Scientist: The target is Stage 0 sporulation protein M from Bacillaceae, possibly a single domain of it: MWKEFFSSIGIDSVKVDTILEKQTAAPGETVKGRILLEGGQADEPIEKIQVLLYLQYEEVQEYSDFSWHDKHIEEVNIELNRNIKSGEKETIPFSIKLPENSPKTNDKHKWYIRTKVFVDQAVDPEDEDQIIVQ

The starting minibinder is: PDEFFRYLRRQFYEFLARRGIERDEEDEMRRALRQFLRKLLRRMFGSSERGRRAARMYYDELEESMERLIFEQ

Predicted starting complex, target first:
Amino acid sequence: MWKEFFSSIGIDSVKVDTILEKQTAAPGETVKGRILLEGGQADEPIEKIQVLLYLQYEEVQEYSDFSWHDKHIEEVNIELNRNIKSGEKETIPFSIKLPENSPKTNDKHKWYIRTKVFVDQAVDPEDEDQIIVQ
Amino acid sequence: PDEFFRYLRRQFYEFLARRGIERDEEDEMRRALRQFLRKLLRRMFGSSERGRRAARMYYDELEESMERLIFEQ
């Protein structure tokens, strides 16, 4: 059961953990945080880190059908173009601005910050955090 | 097996430490565990709509197993 998942986890690859300074933000606020990277079992080249602010919203379709949509709002790209050594830990600060006209978080509007580390491999490490717009 | 969950428990304790959450703050630990598991499952299944649906299918079992390992030991 979970043994099969264990073999599918990139346990040996770069780990990413994004920590927001706070879990809430007002419309128009600059959201700040830090990206913690930890090298895996081998040295790995990292091209860049992409930080994406997106809104997931529910929209009524035909005849009261509902569907969820992702709208990409803002994107910050941090060029690294260097190796991270096995076991090496790095902390990279970021900031990303929430638009002035951002809808508040509710049952139909959910805000996320997604971090993707671009490596020269089949799978890029990712992390995602919800932020409450209020 | 048990090695998988012991590895996850170790990762969870590091997750708490990075956020300054003490192991005797049960309500905060439970909230952090939910965050940790959502992040873990996102990594395993990806961030697509299909991946999010797949992650939800396994969340309850994973949460139950981790809660036993963390709070019943």

Colleague: Every structure and every verdict on binding here comes from prediction, not measurement.

Scientist: What does Glu61Pro, in the binder's third helix, do?

Colleague: It scores about level with the starting design, which remains the baseline. Glu61 rests against target Trp2, while proline makes no lasting contact. Elsewhere, binder Arg43 gains a salt bridge to target Asp127, so the lost contact may be either minor or compensated.

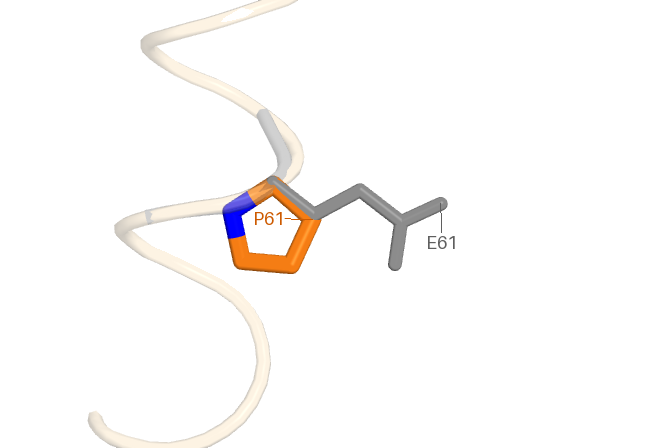
Glu61Pro, with the old binder overlaid on the new pose, the old side chain gray and the new orange; target residues, blue in close-ups, are too distant to appear. Throughout, dashed lines are the polar contacts of just the one model drawn; only those that persist from model to model count as bonds in the text.

Scientist: And Lys39Arg, in the second helix?

Colleague: Predicted affinity falls steeply, so lysine stays. Lys39 forms salt bridges with target Asp17, Asp127 and Asp129 and hydrogen-bonds to the backbone of Thr18. Arginine keeps the charge, but its broader tip may not fit this acidic cluster. That is tentative, because the candidate cannot be placed reliably on the target.

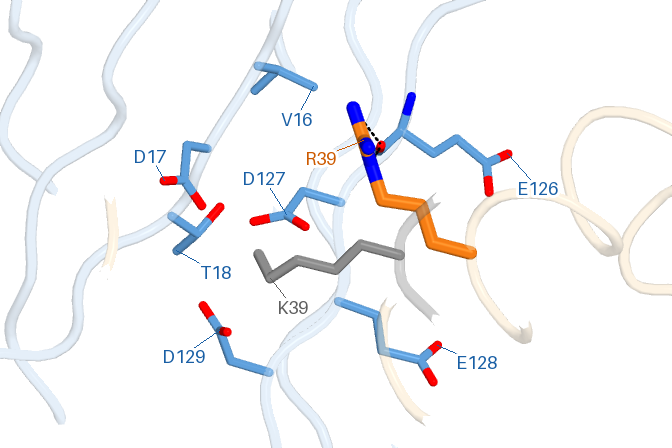
Lys39Arg, with target residues including Asp17, Thr18, Asp127 and Asp129.

Scientist: How does Ser47Phe fare, in the loop after the second helix?

Colleague: It scores far above the baseline and takes its place. Serine only grazes target Arg114 and Glu128, whereas phenylalanine lies against Arg114, Glu126, Asp127 and Glu128. Binder Lys39 and Arg43 also settle against target Asp129 and Glu126, respectively. Charged side chains have hydrocarbon stems, and a broad ring probably covers surface that serine cannot reach.

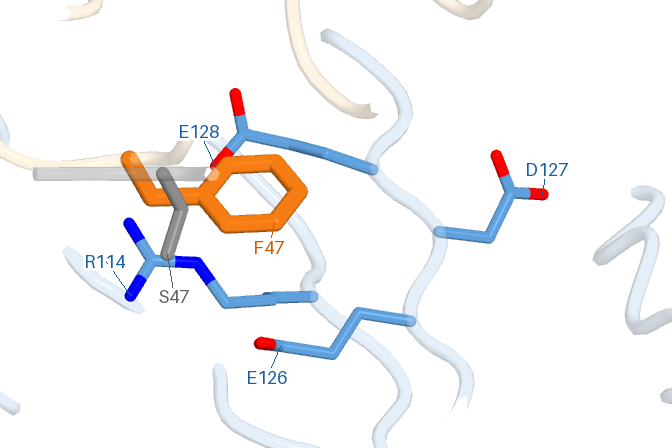
Ser47Phe beside target Arg114, Glu126, Asp127 and Glu128.

Scientist: What about Phe4Met in the first helix, with Leu41Tyr in the second?

Colleague: The pair is predicted to impair binding and is dropped. Met4 keeps phenylalanine's contacts with target Trp2 and Phe6 and adds Phe5, while neither residue at binder position 41 engages the target steadily. Other contacts shift: binder Leu40 reaches target Ile9, but binder Phe45 leaves target Phe5. These mixed changes don't single out either replacement.

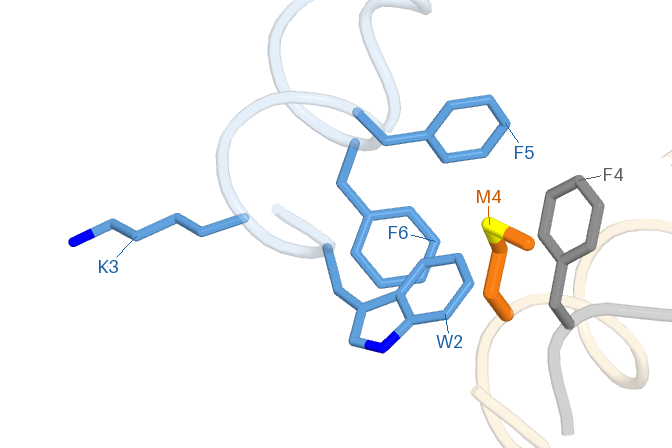
Phe4Met with target Trp2, Lys3, Phe5 and Phe6.

Scientist: Does Arg52Lys, in the third helix, change anything?

Colleague: Predicted affinity hardly moves, and the baseline stands. Arginine pairs with target Asp70 but sits near the positive Arg114. Lysine instead pairs with target Glu128, hydrogen-bonds to Tyr54 and touches Tyr112. Binder Arg42 loses its own bridge to Glu128, so gains and losses may cancel.

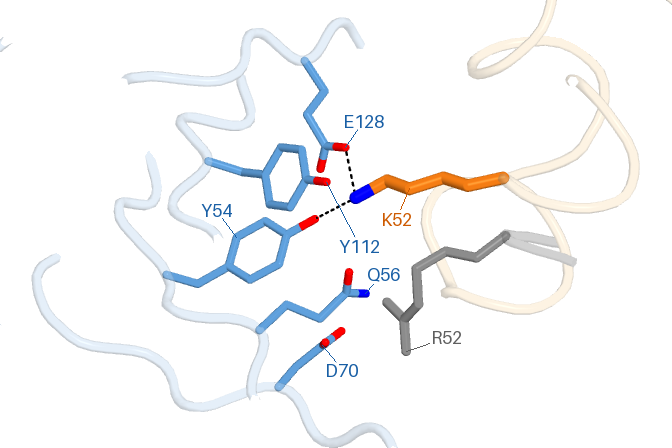
Arg52Lys among target Tyr54, Gln56, Asp70, Tyr112 and Glu128.

Scientist: Suppose Leu40Phe in the second helix comes with Phe47Arg in the loop?

Colleague: That candidate scores far below the baseline and is set aside. Phe40 reaches target Ile9, where leucine has no stable partner. Arg47 forms a salt bridge with target Glu126, but gives up the ring's contacts with Asp127 and Glu128 and brings positive charge against Arg114. Repulsion is a plausible cause, though this pair cannot apportion the blame.

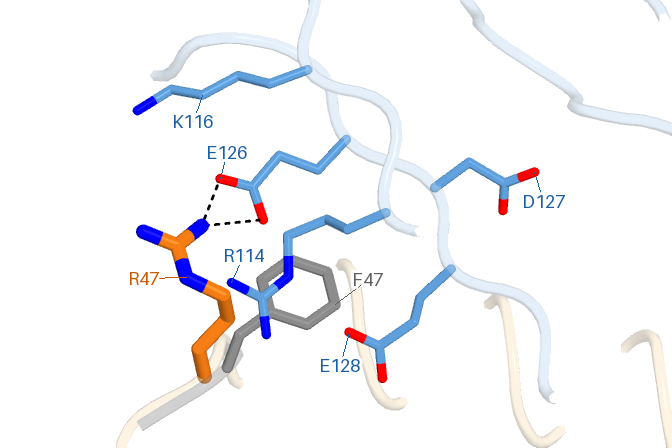
Phe47Arg with target Arg114, Lys116, Glu126, Asp127 and Glu128.

Scientist: What happens with Phe45Leu in the second helix and Tyr58Glu in the third?

Colleague: There is a large fall in predicted affinity, so neither is kept. Binder Phe45 leans on target Phe5, and binder Tyr58 on target Trp2 and Phe5. Leu45 has no persistent contact, and Glu58 merely brushes target Met1. Binder Glu61 also lets go of Trp2. Removing both rings may leave this aromatic patch poorly covered.

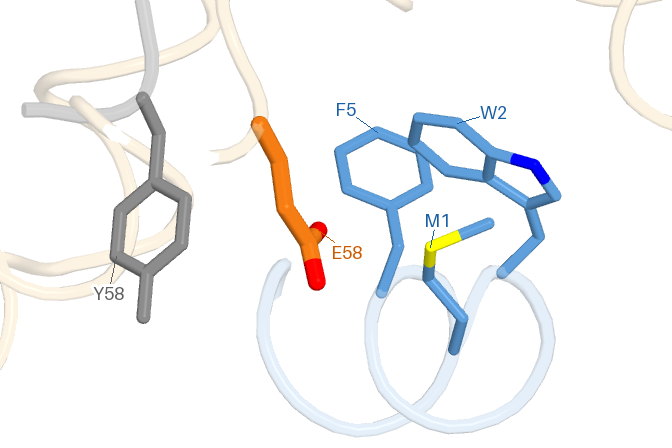
Tyr58Glu near target Met1, Trp2 and Phe5.

Scientist: And Lys39Arg together with Glu61Trp?

Colleague: They are predicted to impair binding severely, and the baseline holds. Lys39's acidic network and Glu61's contact with target Trp2 are both at stake, but the modelled placement is too uncertain to say what replaces them. Lys39Arg is the likelier cause, given its earlier result alone.

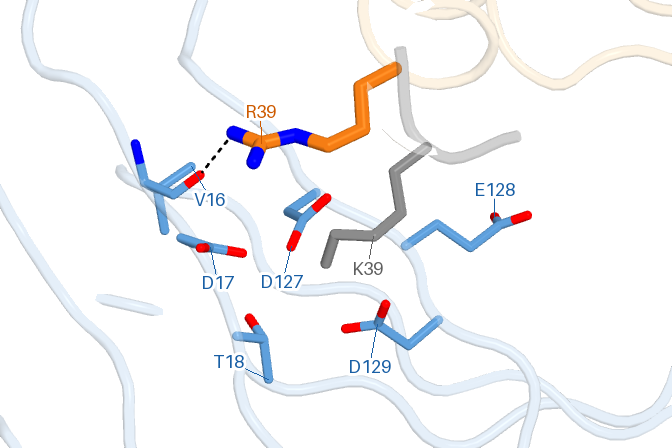
Lys39Arg shown with target Val16, Asp17, Thr18, Asp127, Glu128 and Asp129.

Scientist: How does Tyr58Glu do by itself?

Colleague: It scores about the same as the baseline and isn't adopted. Glutamate abandons tyrosine's contacts with target Trp2 and Phe5, so these seem dispensable. That implicates Phe45Leu in the earlier pair, alone or in combination. Yet binder Phe45 loses touch with target Phe5 here too, so that contact doesn't explain the difference.

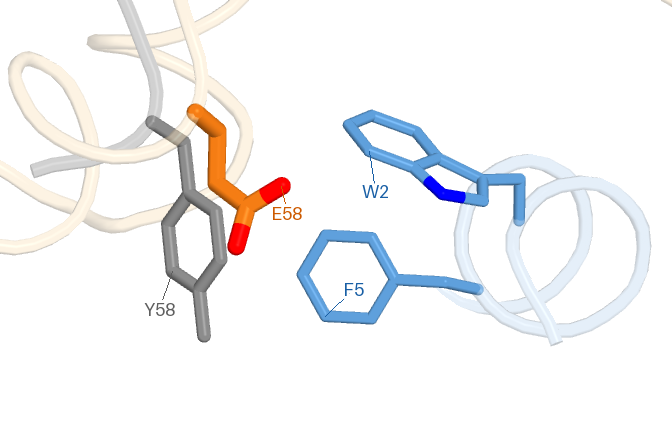
Tyr58Glu with target Trp2 and Phe5.

Scientist: What comes of Gln11Glu, in the first helix?

Colleague: Predicted affinity rises, and this candidate becomes the baseline. Glutamine has no regular partner on the target, whereas glutamate forms a salt bridge with target Lys15. The two side chains are nearly the same size, so the added negative charge probably accounts for the gain.

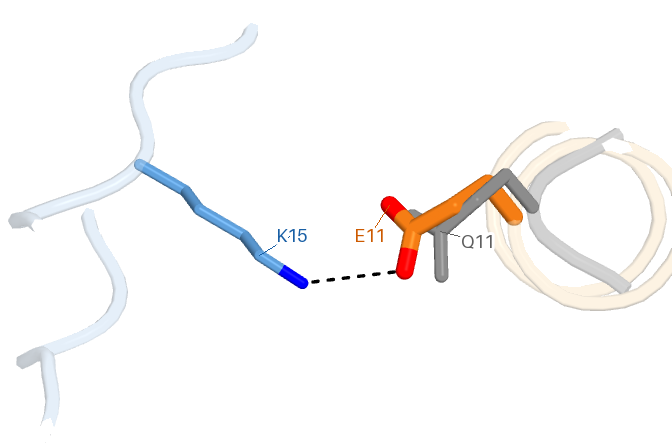
Gln11Glu beside target Lys15.

Scientist: What about Phe47Arg on its own?

Colleague: It scores below the baseline, so phenylalanine stays. Arginine again pairs with target Glu126 while lying against the like-charged Arg114, and the ring's contact with Glu128 disappears. Despite the acidic neighbours, this site appears to prefer a broad, neutral side chain.

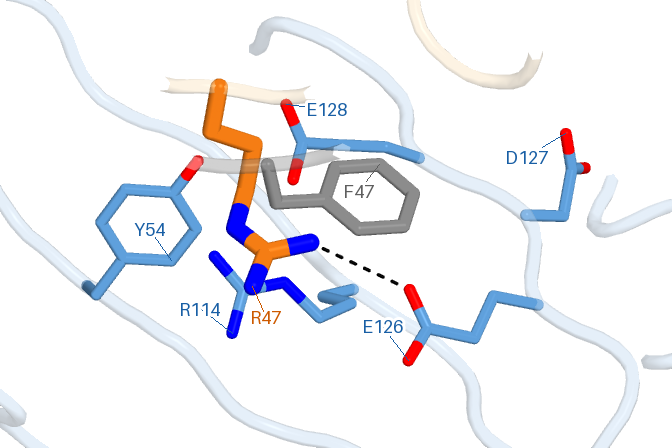
Phe47Arg among target Tyr54, Arg114, Glu126, Asp127 and Glu128.

Scientist: How does Arg52Lys fare with Glu11 in place?

Colleague: Predicted binding is essentially unchanged, as is the baseline. Both side chains hydrogen-bond to target Tyr54. Lysine trades target Gln56 and Asp70 for Tyr112 and Glu128, and avoids Arg114. Binder Arg42 again surrenders its bridge to Glu128, suggesting another even exchange.

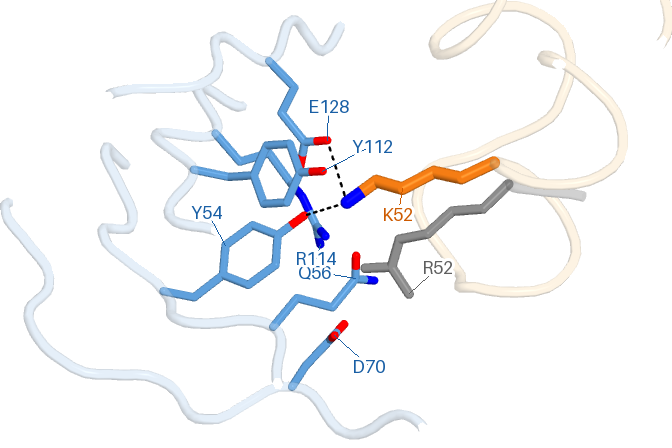
Arg52Lys with target Tyr54, Gln56, Asp70, Tyr112, Arg114 and Glu128.

Scientist: And Arg43His, in the second helix?

Colleague: Predicted affinity falls, and the replacement is discarded. Arg43 lies along target Glu126 and Asp127, forming a salt bridge with the latter. Histidine only skims Glu126. Being shorter and mostly uncharged, it probably makes a poorer partner for this acidic strand.

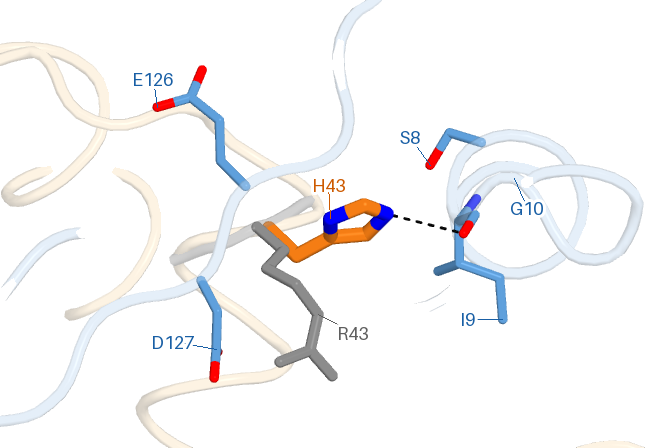
Arg43His with target residues including Ile9, Glu126 and Asp127.

Scientist: What does Arg43Asn do at the same position?

Colleague: This candidate also scores below the baseline, so Arg43 remains. Asparagine hydrogen-bonds to the backbone of target Glu126 but loses the bridge to Asp127. Together, the two replacements suggest that polarity is not enough here without arginine's reach or charge.

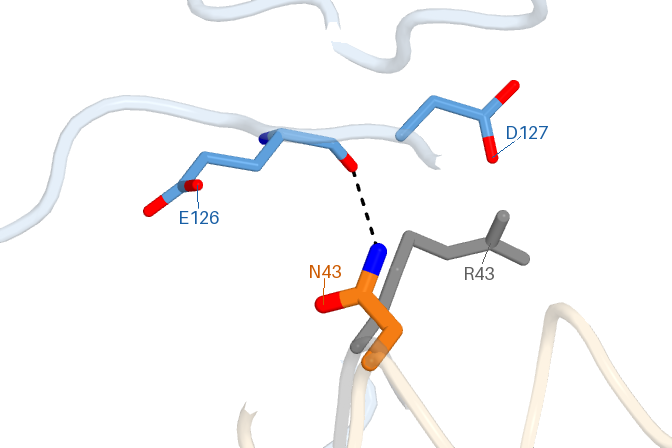
Arg43Asn beside target Glu126 and Asp127.

Scientist: What if Glu3Pro, in the first helix, accompanies Arg52Lys?

Colleague: The pair is predicted to improve binding, and both enter the baseline. Pro3, like glutamate, scarcely meets target Phe6. Lys52 again keeps target Tyr54 and swaps Asp70 for Glu128 and Tyr112. Binder Phe15 now meets target Asp17, while binder Glu49 and the Phe47 backbone engage target Gln56. Since Arg52Lys alone is neutral, proline or the combination seems responsible. Proline may steady the start of the helix, but its own contacts offer no explanation.

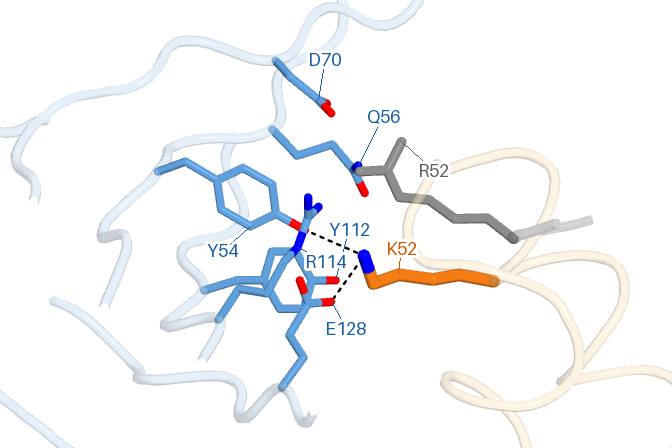
Arg52Lys near target Tyr54, Gln56, Asp70, Tyr112, Arg114 and Glu128.

Scientist: How about Arg53Lys and Leu62Ile, both in the third helix?

Colleague: Together they score below the baseline and are left out. Lys53 loses arginine's faint contact with target Trp68, while Ile62 touches target Trp2 as leucine does. The links from binder Phe15 to target Asp17 and from binder Phe47 to target Gln56 disappear. Isoleucine's branching near the backbone may suit the helix less well, but neither replacement is isolated.

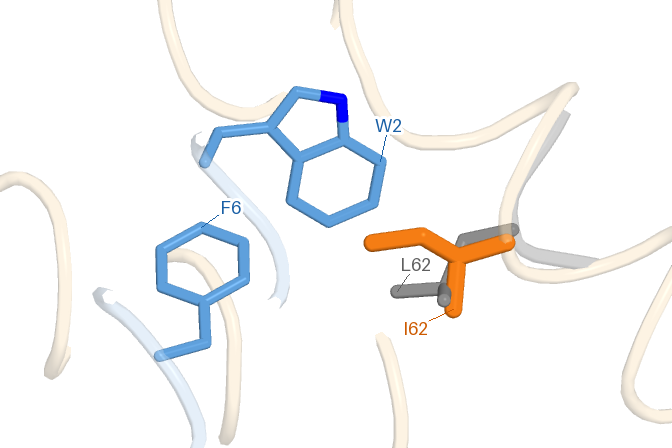
Leu62Ile with target Trp2 and Phe6.

Scientist: And Met44Val in the second helix, with Lys52Arg?

Colleague: Predicted affinity falls, leaving the baseline intact. Methionine spans target Phe5 and Ile9, whereas the shorter valine reaches only Phe5. Arg52 returns to target Asp70, close to Arg114. The earlier neutral swaps at position 52 make valine the suspect, although lysine may matter more alongside Pro3.

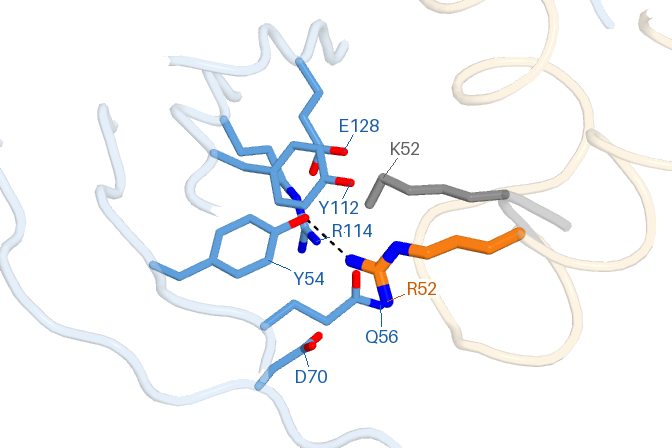
Lys52Arg among target Tyr54, Gln56, Asp70, Tyr112, Arg114 and Glu128.

Scientist: What is the effect of Arg18Lys, in the first helix?

Colleague: It is predicted to impair binding, so arginine is retained. Lysine preserves the contact with target Leu36 and the backbone hydrogen bond to Arg34, but loses the salt bridge to Asp17. Binder Phe15 also parts from that aspartate. Arginine's longer, forked side chain probably reaches it more easily.

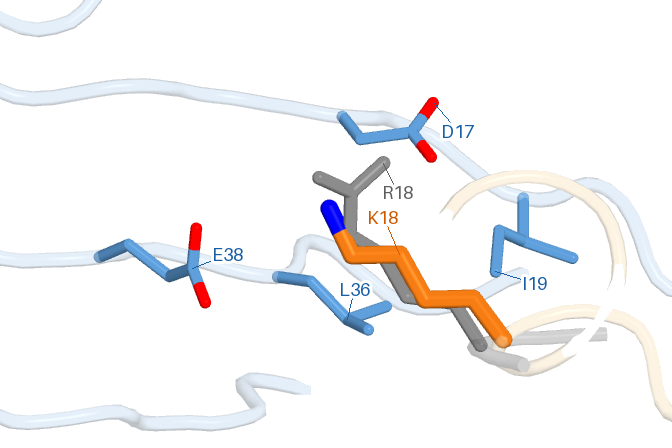
Arg18Lys with target Asp17, Ile19, Leu36 and Glu38.

Scientist: Which design comes out best overall?

Colleague: The one carrying Glu3Pro, Gln11Glu, Ser47Phe and Arg52Lys. It scores far above the start, and its interface is predicted with confidence: PDPFFRYLRREFYEFLARRGIERDEEDEMRRALRQFLRKLLRRMFGFSERGKRAARMYYDELEESMERLIFEQ

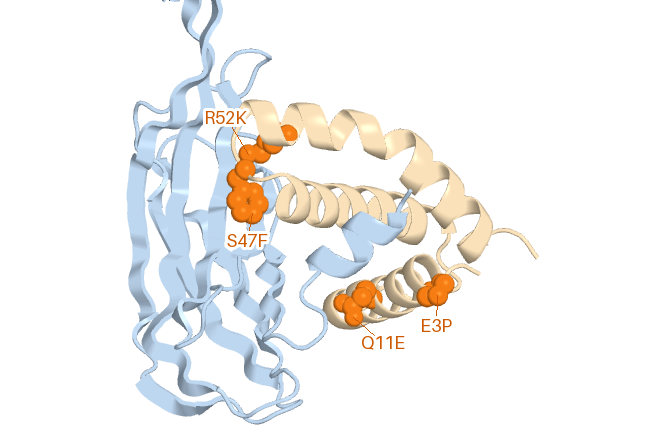
The final complex, with the target pale blue, the binder pale orange and side chains that differ from the start as orange spheres.

Scientist: So what does this target want from a binder?

Colleague: The predictions favor specific positive side chains facing its acidic strands: binder Lys39 among target Asp17, Asp127 and Asp129, binder Arg18 at Asp17, and binder Arg43 at Asp127. They also favor glutamate at binder position 11, opposite target Lys15, and an aromatic ring at position 47, across target Arg114, Glu126 and Glu128. Binder Pro3 and Lys52 are favored as a pair.

On the target's helical patch of Trp2, Phe5, Phe6 and Ile9, the predictions support keeping the binder's hydrophobic Phe4, Met44, Phe45 and Leu62, though that evidence comes from paired replacements. Binder Tyr58 and Glu61 each tolerate a replacement. The changes to avoid are arginine at binder positions 39 and 47, lysine at 18, and shorter, neutral side chains at 43. Even a replacement that preserves charge needs the shape and reach to meet its partner.